Interviewer: The target is PhnG, a subunit of alpha-D-ribose 1-methylphosphonate 5-triphosphate synthase from Halodesulfovibrio: MNQIPIENRQHWMSVLARTPLADIQAAWGTVSDKPEYTFLRQPETGLVMIHARTNGSGSPFSMGEMTLTRCAVTINNTVGHAYIAGRDKHHAELAAVFDGLLQDPTHNALLTETVIAPLEQKLTEQQQIKAKQVASTRVDFFTMVRGED

The starting binder is an antibody Fv: VH: EVQLVESGPALVKPTQTLTLTCSFSGFSLSTPPVLVSWIRQPPGKALEWLALILILTRSDYITYSSSLKTRLTISKDTSKSQVVLTMTNMDPVDTATYYCARSPVSHSGSDLAPQLWGRGTLVTVSS VL: QPVLTQPPSASGTPGQRVTISCSGSSSNFAKLYVSWYQQVPGTAPKLLIYGNNKRASGVPDRFSGSKSATSASLAISGLQSEDEADYYCAARDSINSSGWVFGGGTKLTVL

Co-folded model of the target and the binder:
Amino acid sequence: MNQIPIENRQHWMSVLARTPLADIQAAWGTVSDKPEYTFLRQPETGLVMIHARTNGSGSPFSMGEMTLTRCAVTINNTVGHAYIAGRDKHHAELAAVFDGLLQDPTHNALLTETVIAPLEQKLTEQQQIKAKQVASTRVDFFTMVRGED
Amino acid sequence: EVQLVESGPALVKPTQTLTLTCSFSGFSLSTPPVLVSWIRQPPGKALEWLALILILTRSDYITYSSSLKTRLTISKDTSKSQVVLTMTNMDPVDTATYYCARSPVSHSGSDLAPQLWGRGTLVTVSS
Amino acid sequence: QPVLTQPPSASGTPGQRVTISCSGSSSNFAKLYVSWYQQVPGTAPKLLIYGNNKRASGVPDRFSGSKSATSASLAISGLQSEDEADYYCAARDSINSSGWVFGGGTKLTVL
């Protein structure tokens, strides 16, 4: 079977969603033959409710609202989707286009090497810099997480 | 001028392993991406795709016909500008003309149809 | 796996327009890209159409392709004697597999 596992798609969608727009735009600039695509869903910003539970009591409550921008495109006879925190419609559009292109296993191999892996590496490096900054002032959180949902 | 040439034995006995080489001229396998397929055609019958290799800078992507995958191995030799196909346990039904073909590769996700074909090499499997 | 079905033969006279059909057996056919190949006996296949309806470089515009949810067609207008050949459709399943599947071929005779 040459099908792409669902967890691989969840992974690249996460990388695309977490990557700053400037980096996705730079990656888009390296695509030598821009694909044609149409909108199945125009980029649209909305509000979603964030829910949590108090310490196992089972009663959910709203912790607040977050802004989410959604986009869906039809590309190469498949549908690319994006769900981006915030209001950046262009970010959602480019992420949806990349999601569509990545669903073909052959193009996936090319785009993973040239786009997704470099973006993920940059995210990891930025996370490591932030973790070093936090560690210089910081306490271990293992004992605080247990039992929290 | 870019060309592909298939080479290998014209006659193979049943159960033997077939090794075919696709040699490239006019371009280099060291300039990725490069997409190469093997396709065969039994005499008087339809074309059958066997395998592909997408050669990338850091890695290769390889896939095989699902019905034949246990018998096939595709590999590259960049220094010789060659792509190699091996097929184990040959049988008279595997008698066919074997082609290698190159597809253009783009980021757009459009169709990757094999475009540049070698002339083919006939492999006869007979005791 | 998709199965691509073509008529085994077709014919026409010089100057006519001929169509060759290719129908898919799988529900996923609508999402497949179809390519068309011409093969003169004793030679390698030549790509005519890719991406359902795009002509390969050097292919005359009297060759055209079209596709619907259940079938694809190769049309040859202004039929010429050198168009006598075998014609194959091919499709690649970009979602489930990177592999190619070929139709059984259509032998075109120019009368």
């Amino acid at each position: 079977m040459n099908q792409i596992p669902i967890e691989n798609r969840q992974h690249w969608m996460s990388v695309l969603a977490r990557t700053p727009l400037a980096d996705i735009q730079a990656a888009w600039g390296t695509v030598s033959d821009k694909p044609e695509y149409t909108f199945l869903r125009q980029p649209e910003t909305g509000l979603v409710m964030i829910h949590a539970r108090t310490n196992g009591s089972g009663s959910p409550f709203s912790m607040g609202e977050m802004t989410l921008t959604r986009c869906a495109v039809t590309i190469n006879n498949t549908v690319g989707h994006a769900y981006i925190a915030g209001r950046d419609k262009h970010h959602a559009e480019l992420a949806a286009v990349f999601d569509g292109l990545l669903q073909d296993p052959t193009h996936n191999a090319l785009l993973t090497e040239t786009v997704i892996a470099p973006l993920e590496q940059k995210l990891t490096e930025q996370q490591q810099i932030k973790a070093k900054q936090v560690a210089s002032t910081r306490v271990d959180f293992f004992t605080m997480v247990r039992g929290e949902d | 001028e870019v060309q592909l040439v298939e080479s290998g034995p014209a006659l193979v006995k049943p159960t033997q392993t077939l090794t075919l080489t696709c040699s490239f001229s006019g371009f280099s396998l060291s300039t990725p991406p490069v997409l190469v397929s093997w396709i065969r055609q039994p005499p008087g019958k339809a074309l059958e795709w066997l395998a592909l290799i997408l050669i990338l800078t850091r890695s290769d992507y390889i896939t095989y016909s699902s019905s034949l995958k246990t018998r096939l191995t595709i590999s590259k030799d960049t220094s010789k500008s060659q792509v190699v196909l091996t097929m184990t346990n040959m049988d008279p039904v595997d008698t066919a003309t074997y082609y290698c073909a190159r597809s253009p590769v783009s980021h757009s996700g459009s169709d990757l149809a094999p475009q540049l074909w070698g002339r083919g090499t006939l492999v006869t499997v007979s005791s | 796996q998709p199965v691509l079905t073509q008529p085994p033969s077709a014919s026409g006279t010089p100057g006519q327009r001929v169509t060759i059909s290719c129908s898919g057996s799988s529900s996923n056919f609508a999402k497949l890209y179809v390519s068309w190949y011409q093969q003169v006996p004793g030679t390698a296949p030549k790509l005519l159409i890719y991406g359902n309806n795009k002509r390969a470089s050097g292919v005359p515009d009297r060759f055209s392709g079209s596709k619907s949810a259940t079938s694809a067609s190769l049309a040859i207008s202004g039929l010429q004697s050198e168009d006598e050949a075998d014609y194959y459709c091919a499709a690649r399943d970009s979602i489930n597999s990177s592999g190619w599947v070929f139709g059984g071929g259509t032998k075109l005779t120019v009368l």

Where do they meet?

Designer: Mainly along the target's helical stretch from Pro105 to Glu113, plus loops around Pro35 and Asn76 and the N-terminus. H: and L: mark the antibody's heavy and light chains, each numbered sequentially; unprefixed residues are the target's. Every effect comes from comparing predicted complexes, so structures and outcomes alike are computed, not measured.

Interviewer: The first trial changes L:arginine 92 to tyrosine, in CDR-L3.

Designer: The arginine forms a salt bridge with Asp104. Replacing it is predicted to be strongly deleterious. The model cannot place the variant reliably, perhaps because tyrosine offers the aspartate no positive charge.

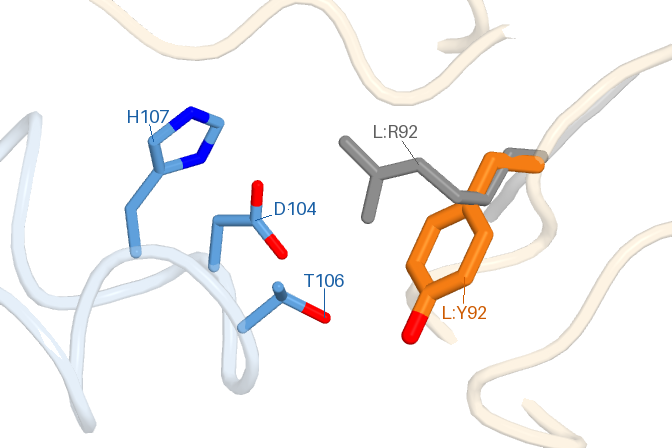
L:arginine 92 to tyrosine, overlaid on the earlier pose near Asp104, with the old side chain gray, the new orange and the target blue. The close-ups each come from a single predicted structure, whose polar contacts are dashed; the discussion ignores those that don't recur across predictions.

Interviewer: What about L:tyrosine 33 to phenylalanine with L:serine 97 to proline?

Designer: In CDR-L1, L:Tyr33 hydrogen-bonds to Asn76 and rests against it; L:Ser97 grazes Asn2. The pair is predicted to be neutral. Phenylalanine loses that bond but contacts Asn76 and Asn77, while proline meets Pro105 and makes a backbone bond to Asn2. Gains may offset the loss.

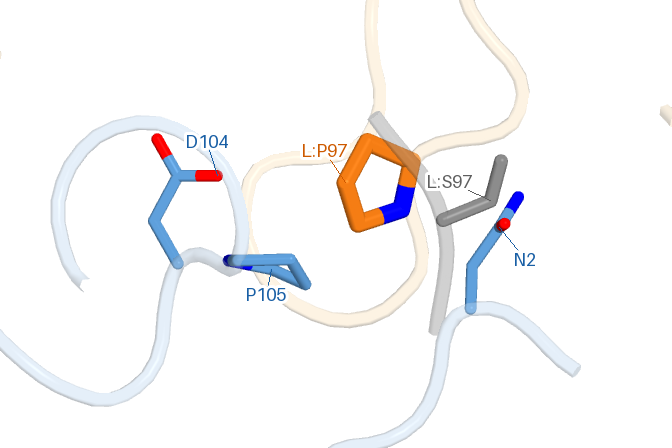
L:serine 97 to proline, with Asn2, Asp104 and Pro105.

Interviewer: Next come H:leucine 56 to tryptophan, H:serine 106 to threonine and L:asparagine 52 to leucine.

Designer: H:Leu56, in CDR-H2, lies against Ala109, Leu110 and Glu113. H:Ser106, in CDR-H3, brushes Asp33, His107 and Leu110, and L:Asn52 has no lasting contact. By the model, this variant is far less likely to bind. No dependable pose emerges. Tryptophan may crowd the helix, but the changes cannot be separated.

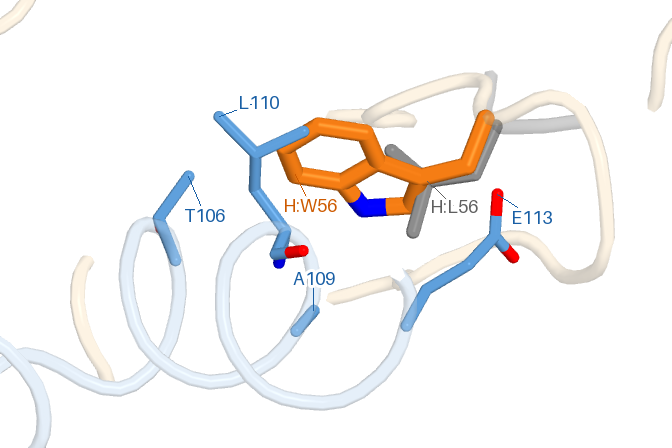
H:leucine 56 to tryptophan, overlaid on the earlier pose near Ala109, Leu110 and Glu113.

Interviewer: And H:glycine 109 to lysine, L:lysine 31 to arginine and L:asparagine 96 to glutamine?

Designer: The original residues respectively make a backbone bond to His107, touch Asn77 and hydrogen-bond to Gln3. The predicted effect is neutral. H:Lys109 keeps the backbone bond, L:Arg31 adds one to Asn77, and L:Gln96 bonds to Met1's backbone instead. L:Tyr33 loses its bond to Asn76, so this looks like an even trade.

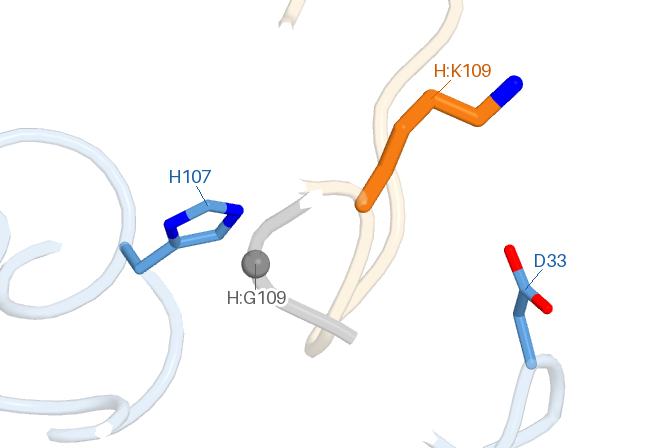
H:glycine 109 to lysine near Asp33 and His107, with the old binder overlaid on the new pose.

Interviewer: What does H:alanine 113 to valine do?

Designer: This CDR-H3 alanine makes no consistent target contact. The change is predicted to be beneficial, giving a new working design. Valine stays clear of the target too, but the pose shifts: H:Leu54 reaches Ala109 and Leu110, L:Tyr33 bonds to Glu36's backbone, and H:His107 leaves Leu110 and Leu111. The branched side chain may act indirectly, by shaping the loop.

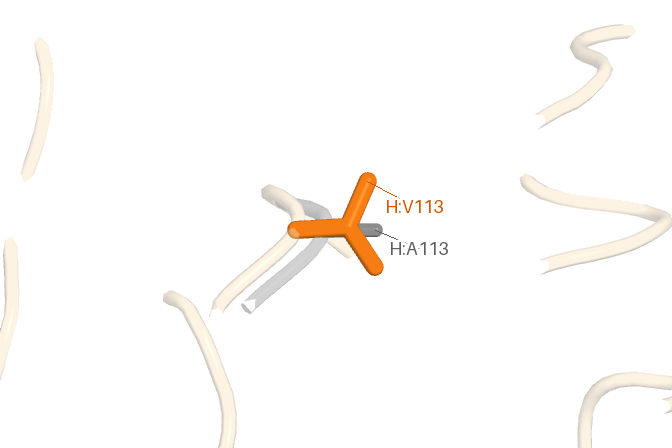
H:alanine 113 to valine, with the old binder overlaid on the new pose and no target residue close enough to draw.

Interviewer: Then H:threonine 57 to glutamate with H:leucine 112 to isoleucine?

Designer: The threonine bonds to Glu113 through both backbone and side chain; the leucine touches Thr106 and His107. The model rates this variant more likely to bind, and it becomes the working design. H:Glu57 retains only the backbone bond, and H:Ile112 only the His107 contact. The pose moves again, drawing H:Leu54 off the helix while H:Arg58 settles against Glu113 and H:Ser59 bonds to it through backbone and side chain. That closer grip may explain the gain.

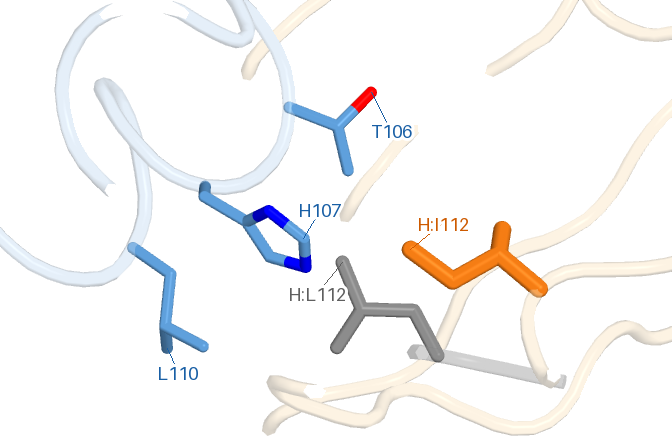
H:leucine 112 to isoleucine, with Thr106, His107 and Leu110.

Interviewer: How about H:valine 105 to phenylalanine and L:lysine 31 to tyrosine?

Designer: The valine just reaches Leu110, and the lysine has a backbone bond to Asn77. Together the changes are predicted to be severely deleterious. The complex has no trustworthy arrangement; either ring might be too bulky.

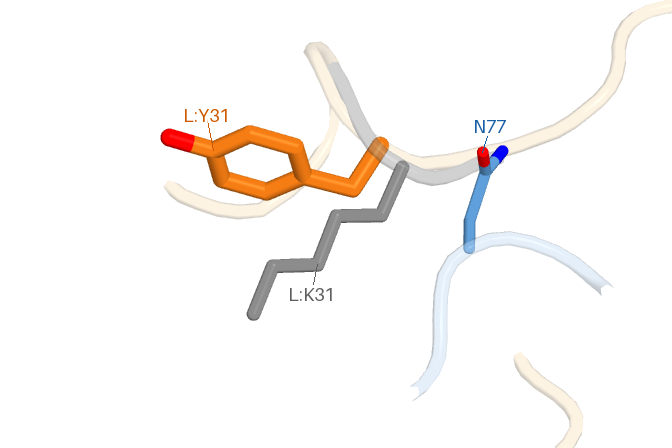
L:lysine 31 to tyrosine, overlaid on the earlier pose near Asn77.

Interviewer: And H:serine 59 to leucine?

Designer: Serine holds Glu113 with backbone and side chain. With leucine, binding is much less likely, by the model. Both bonds disappear, as does H:Arg58's packing there. A carboxylate probably wants the small hydroxyl donor, which leucine cannot supply.

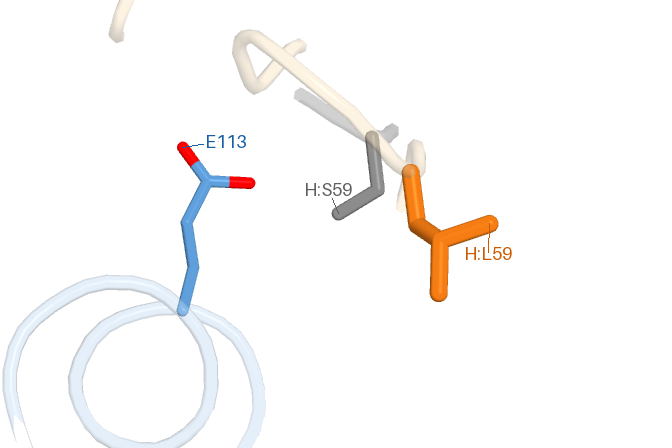
H:serine 59 to leucine, beside Glu113.

Interviewer: Now, in CDR-H3, H:histidine 107 to leucine, H:serine 108 to lysine and H:glycine 109 to proline.

Designer: The histidine now contacts Val31, Pro35, Leu110 and Leu111. It and the glycine make backbone bonds to Asn76, while the serine skims the Asp33 loop. The trio is predicted to be beneficial and joins the working design. H:Leu107 keeps its backbone bond and nestles among Val31, Pro35, Leu101, His107 and Leu111. H:Lys108 forms a salt bridge with Asp33, and H:Pro109 leans on Asn76 and His107. Hydrophobic fit, charge pairing and a stiffer loop could each contribute.

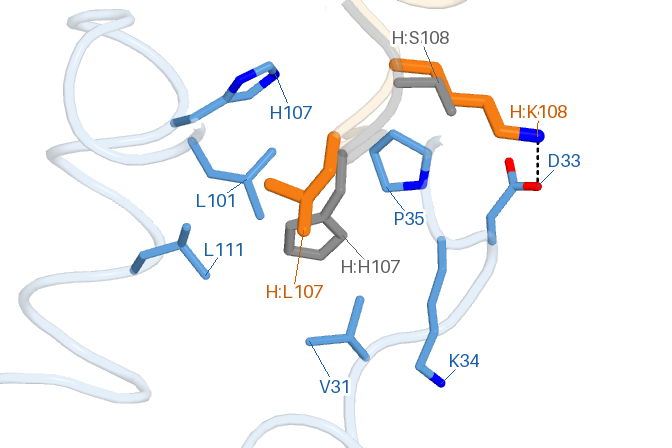
H:histidine 107 to leucine and H:serine 108 to lysine, with Val31, Asp33, Pro35, Leu101 and Leu111.

Interviewer: What happens with H:leucine 54 to threonine?

Designer: This CDR-H2 leucine only brushes Thr106 and Ala109. Shortening it is predicted to be deleterious. Threonine makes no stable contact, H:Leu56 lets go of Glu113, and H:Pro109 of His107. The leucine may support its neighbours.

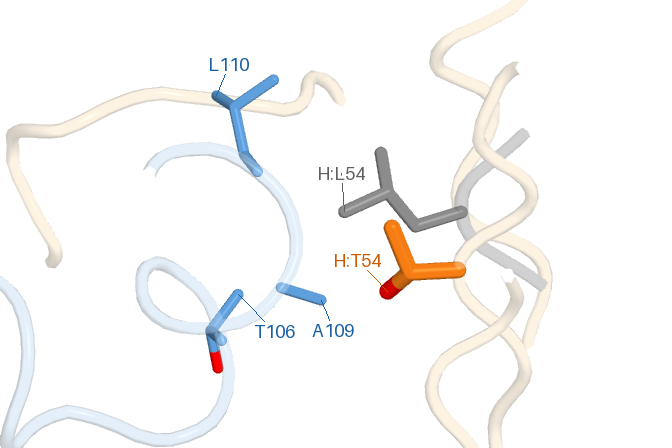
H:leucine 54 to threonine, near Thr106, Ala109 and Leu110.

Interviewer: Take H:leucine 56 to lysine with H:arginine 58 to tyrosine.

Designer: The leucine covers Ala109, Leu110 and Glu113; the arginine lies against Glu113 and bonds to it through the backbone. The variant is far less likely to bind, by the model. Those contacts survive, and lysine even adds a salt bridge to Glu113, but H:Ser59 loses its side-chain bond. That loss may matter, as may putting charge on a nonpolar patch.

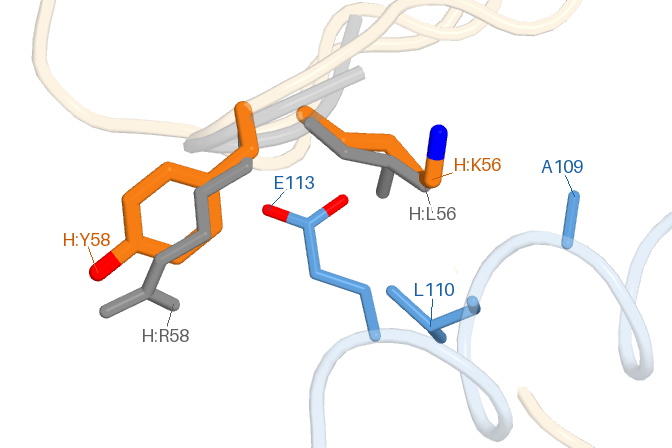
H:leucine 56 to lysine and H:arginine 58 to tyrosine, with Ala109, Leu110 and Glu113.

Interviewer: And H:leucine 107 to tyrosine?

Designer: Leucine fills the patch around Val31, Pro35 and Leu111. Here the prediction is neutral, so leucine stays. Tyrosine trades Leu101 for Leu110 and keeps the other contacts, suggesting room for either shape.

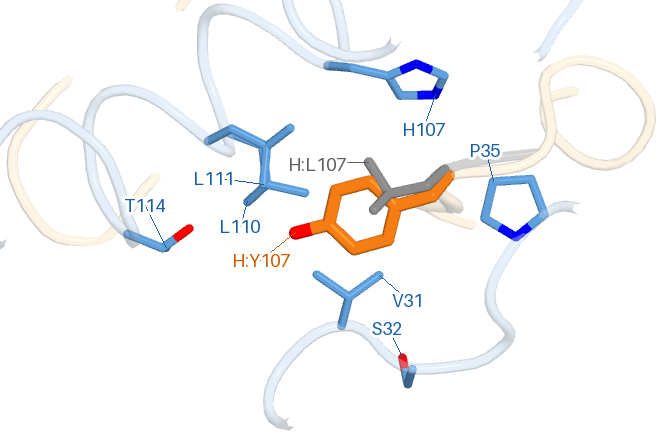
H:leucine 107 to tyrosine, with Val31, Pro35, Leu110 and Leu111.

Interviewer: What of H:arginine 58 to leucine, H:serine 59 to lysine and L:isoleucine 95 to glutamate?

Designer: The first two grip Glu113, and the isoleucine rests on Asp104. A large deleterious effect is predicted. H:Leu58 preserves its contacts, but H:Lys59 keeps only the backbone bond, and L:Glu95 leaves Asp104, hardly reaching Gln3. The missing hydroxyl and repulsion between acids are both plausible causes.

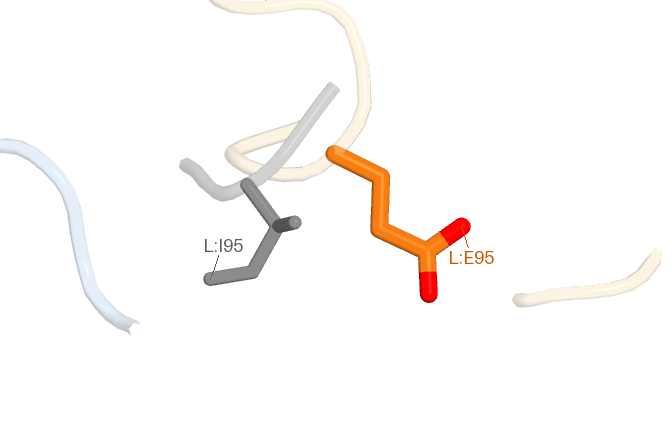
L:isoleucine 95 to glutamate, with the old binder overlaid on the new pose and no target residue close enough to draw.

Interviewer: Then H:glutamate 57 to aspartate with L:serine 94 to phenylalanine?

Designer: The glutamate's backbone bonds to Glu113, and the serine hydrogen-bonds to Asp104. The model finds this pair much less likely to bind. Aspartate keeps the backbone bond but brings its charge close to Glu113. Phenylalanine merely touches Asp104, and L:Ile95 loses contact there. Either acid may now be poorly matched.

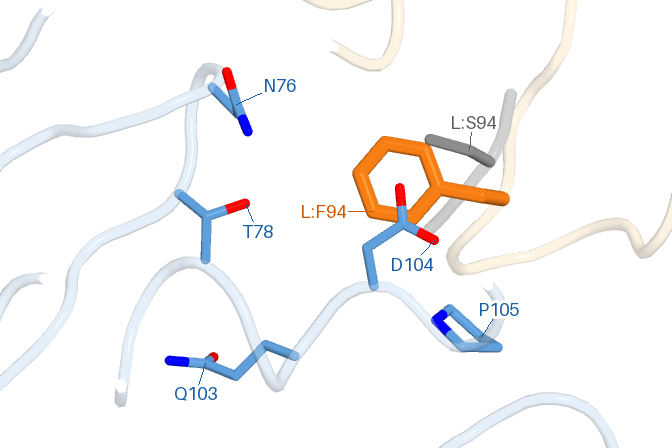
L:serine 94 to phenylalanine, near Gln103, Asp104 and Pro105.

Interviewer: And H:tyrosine 61 to histidine, H:lysine 108 to tryptophan and L:asparagine 96 to aspartate?

Designer: The tyrosine sits on Pro105 and Ala109, the lysine pairs with Asp33, and the asparagine skims the N-terminus. This combination is predicted to be highly deleterious. Histidine keeps both contacts, and aspartate remains peripheral. Tryptophan hydrogen-bonds to Asp33 and spreads along its loop, but the salt bridge goes and H:Leu107 loses Val31. Those losses may outweigh the wider contact.

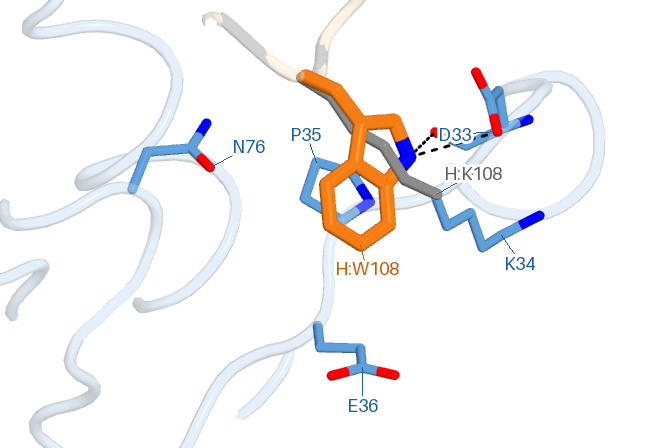
H:lysine 108 to tryptophan, with Asp33, Lys34, Pro35 and Glu36.

Interviewer: Which design is best overall?

Designer: The one carrying H:Glu57, H:Leu107, H:Lys108, H:Pro109, H:Ile112 and H:Val113. By the model, it is far more likely to bind than the start, and its interface is confidently predicted: VH: EVQLVESGPALVKPTQTLTLTCSFSGFSLSTPPVLVSWIRQPPGKALEWLALILILERSDYITYSSSLKTRLTISKDTSKSQVVLTMTNMDPVDTATYYCARSPVSLKPSDIVPQLWGRGTLVTVSS VL: QPVLTQPPSASGTPGQRVTISCSGSSSNFAKLYVSWYQQVPGTAPKLLIYGNNKRASGVPDRFSGSKSATSASLAISGLQSEDEADYYCAARDSINSSGWVFGGGTKLTVL

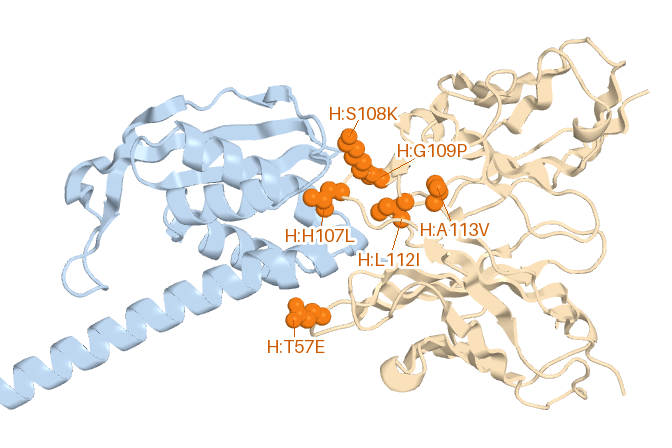
The final complex, with the target pale blue, the binder pale orange and changed side chains as orange spheres.

Interviewer: So what does this target want?

Designer: The predictions favor suitable partners for three acids. Glu113 takes backbone bonds from H:57 to H:59, plus a serine hydroxyl at H:59. Asp104 suits a small donor at L:94, with arginine kept nearby at L:92, where it ends up bonding to Thr106. Asp33 pairs with lysine at H:108.

They also favor leucine or tyrosine at H:107 for the Val31 and Leu111 patch, leucines at H:54 and H:56 along the helix, and valine at H:113, away from the target. Avoid removing the H:Ser59 hydroxyl or L:Arg92. On weaker evidence from grouped changes, avoid bringing acids close to Glu113 or Asp104, and putting large rings at H:56, H:105, H:108, L:31 or L:94.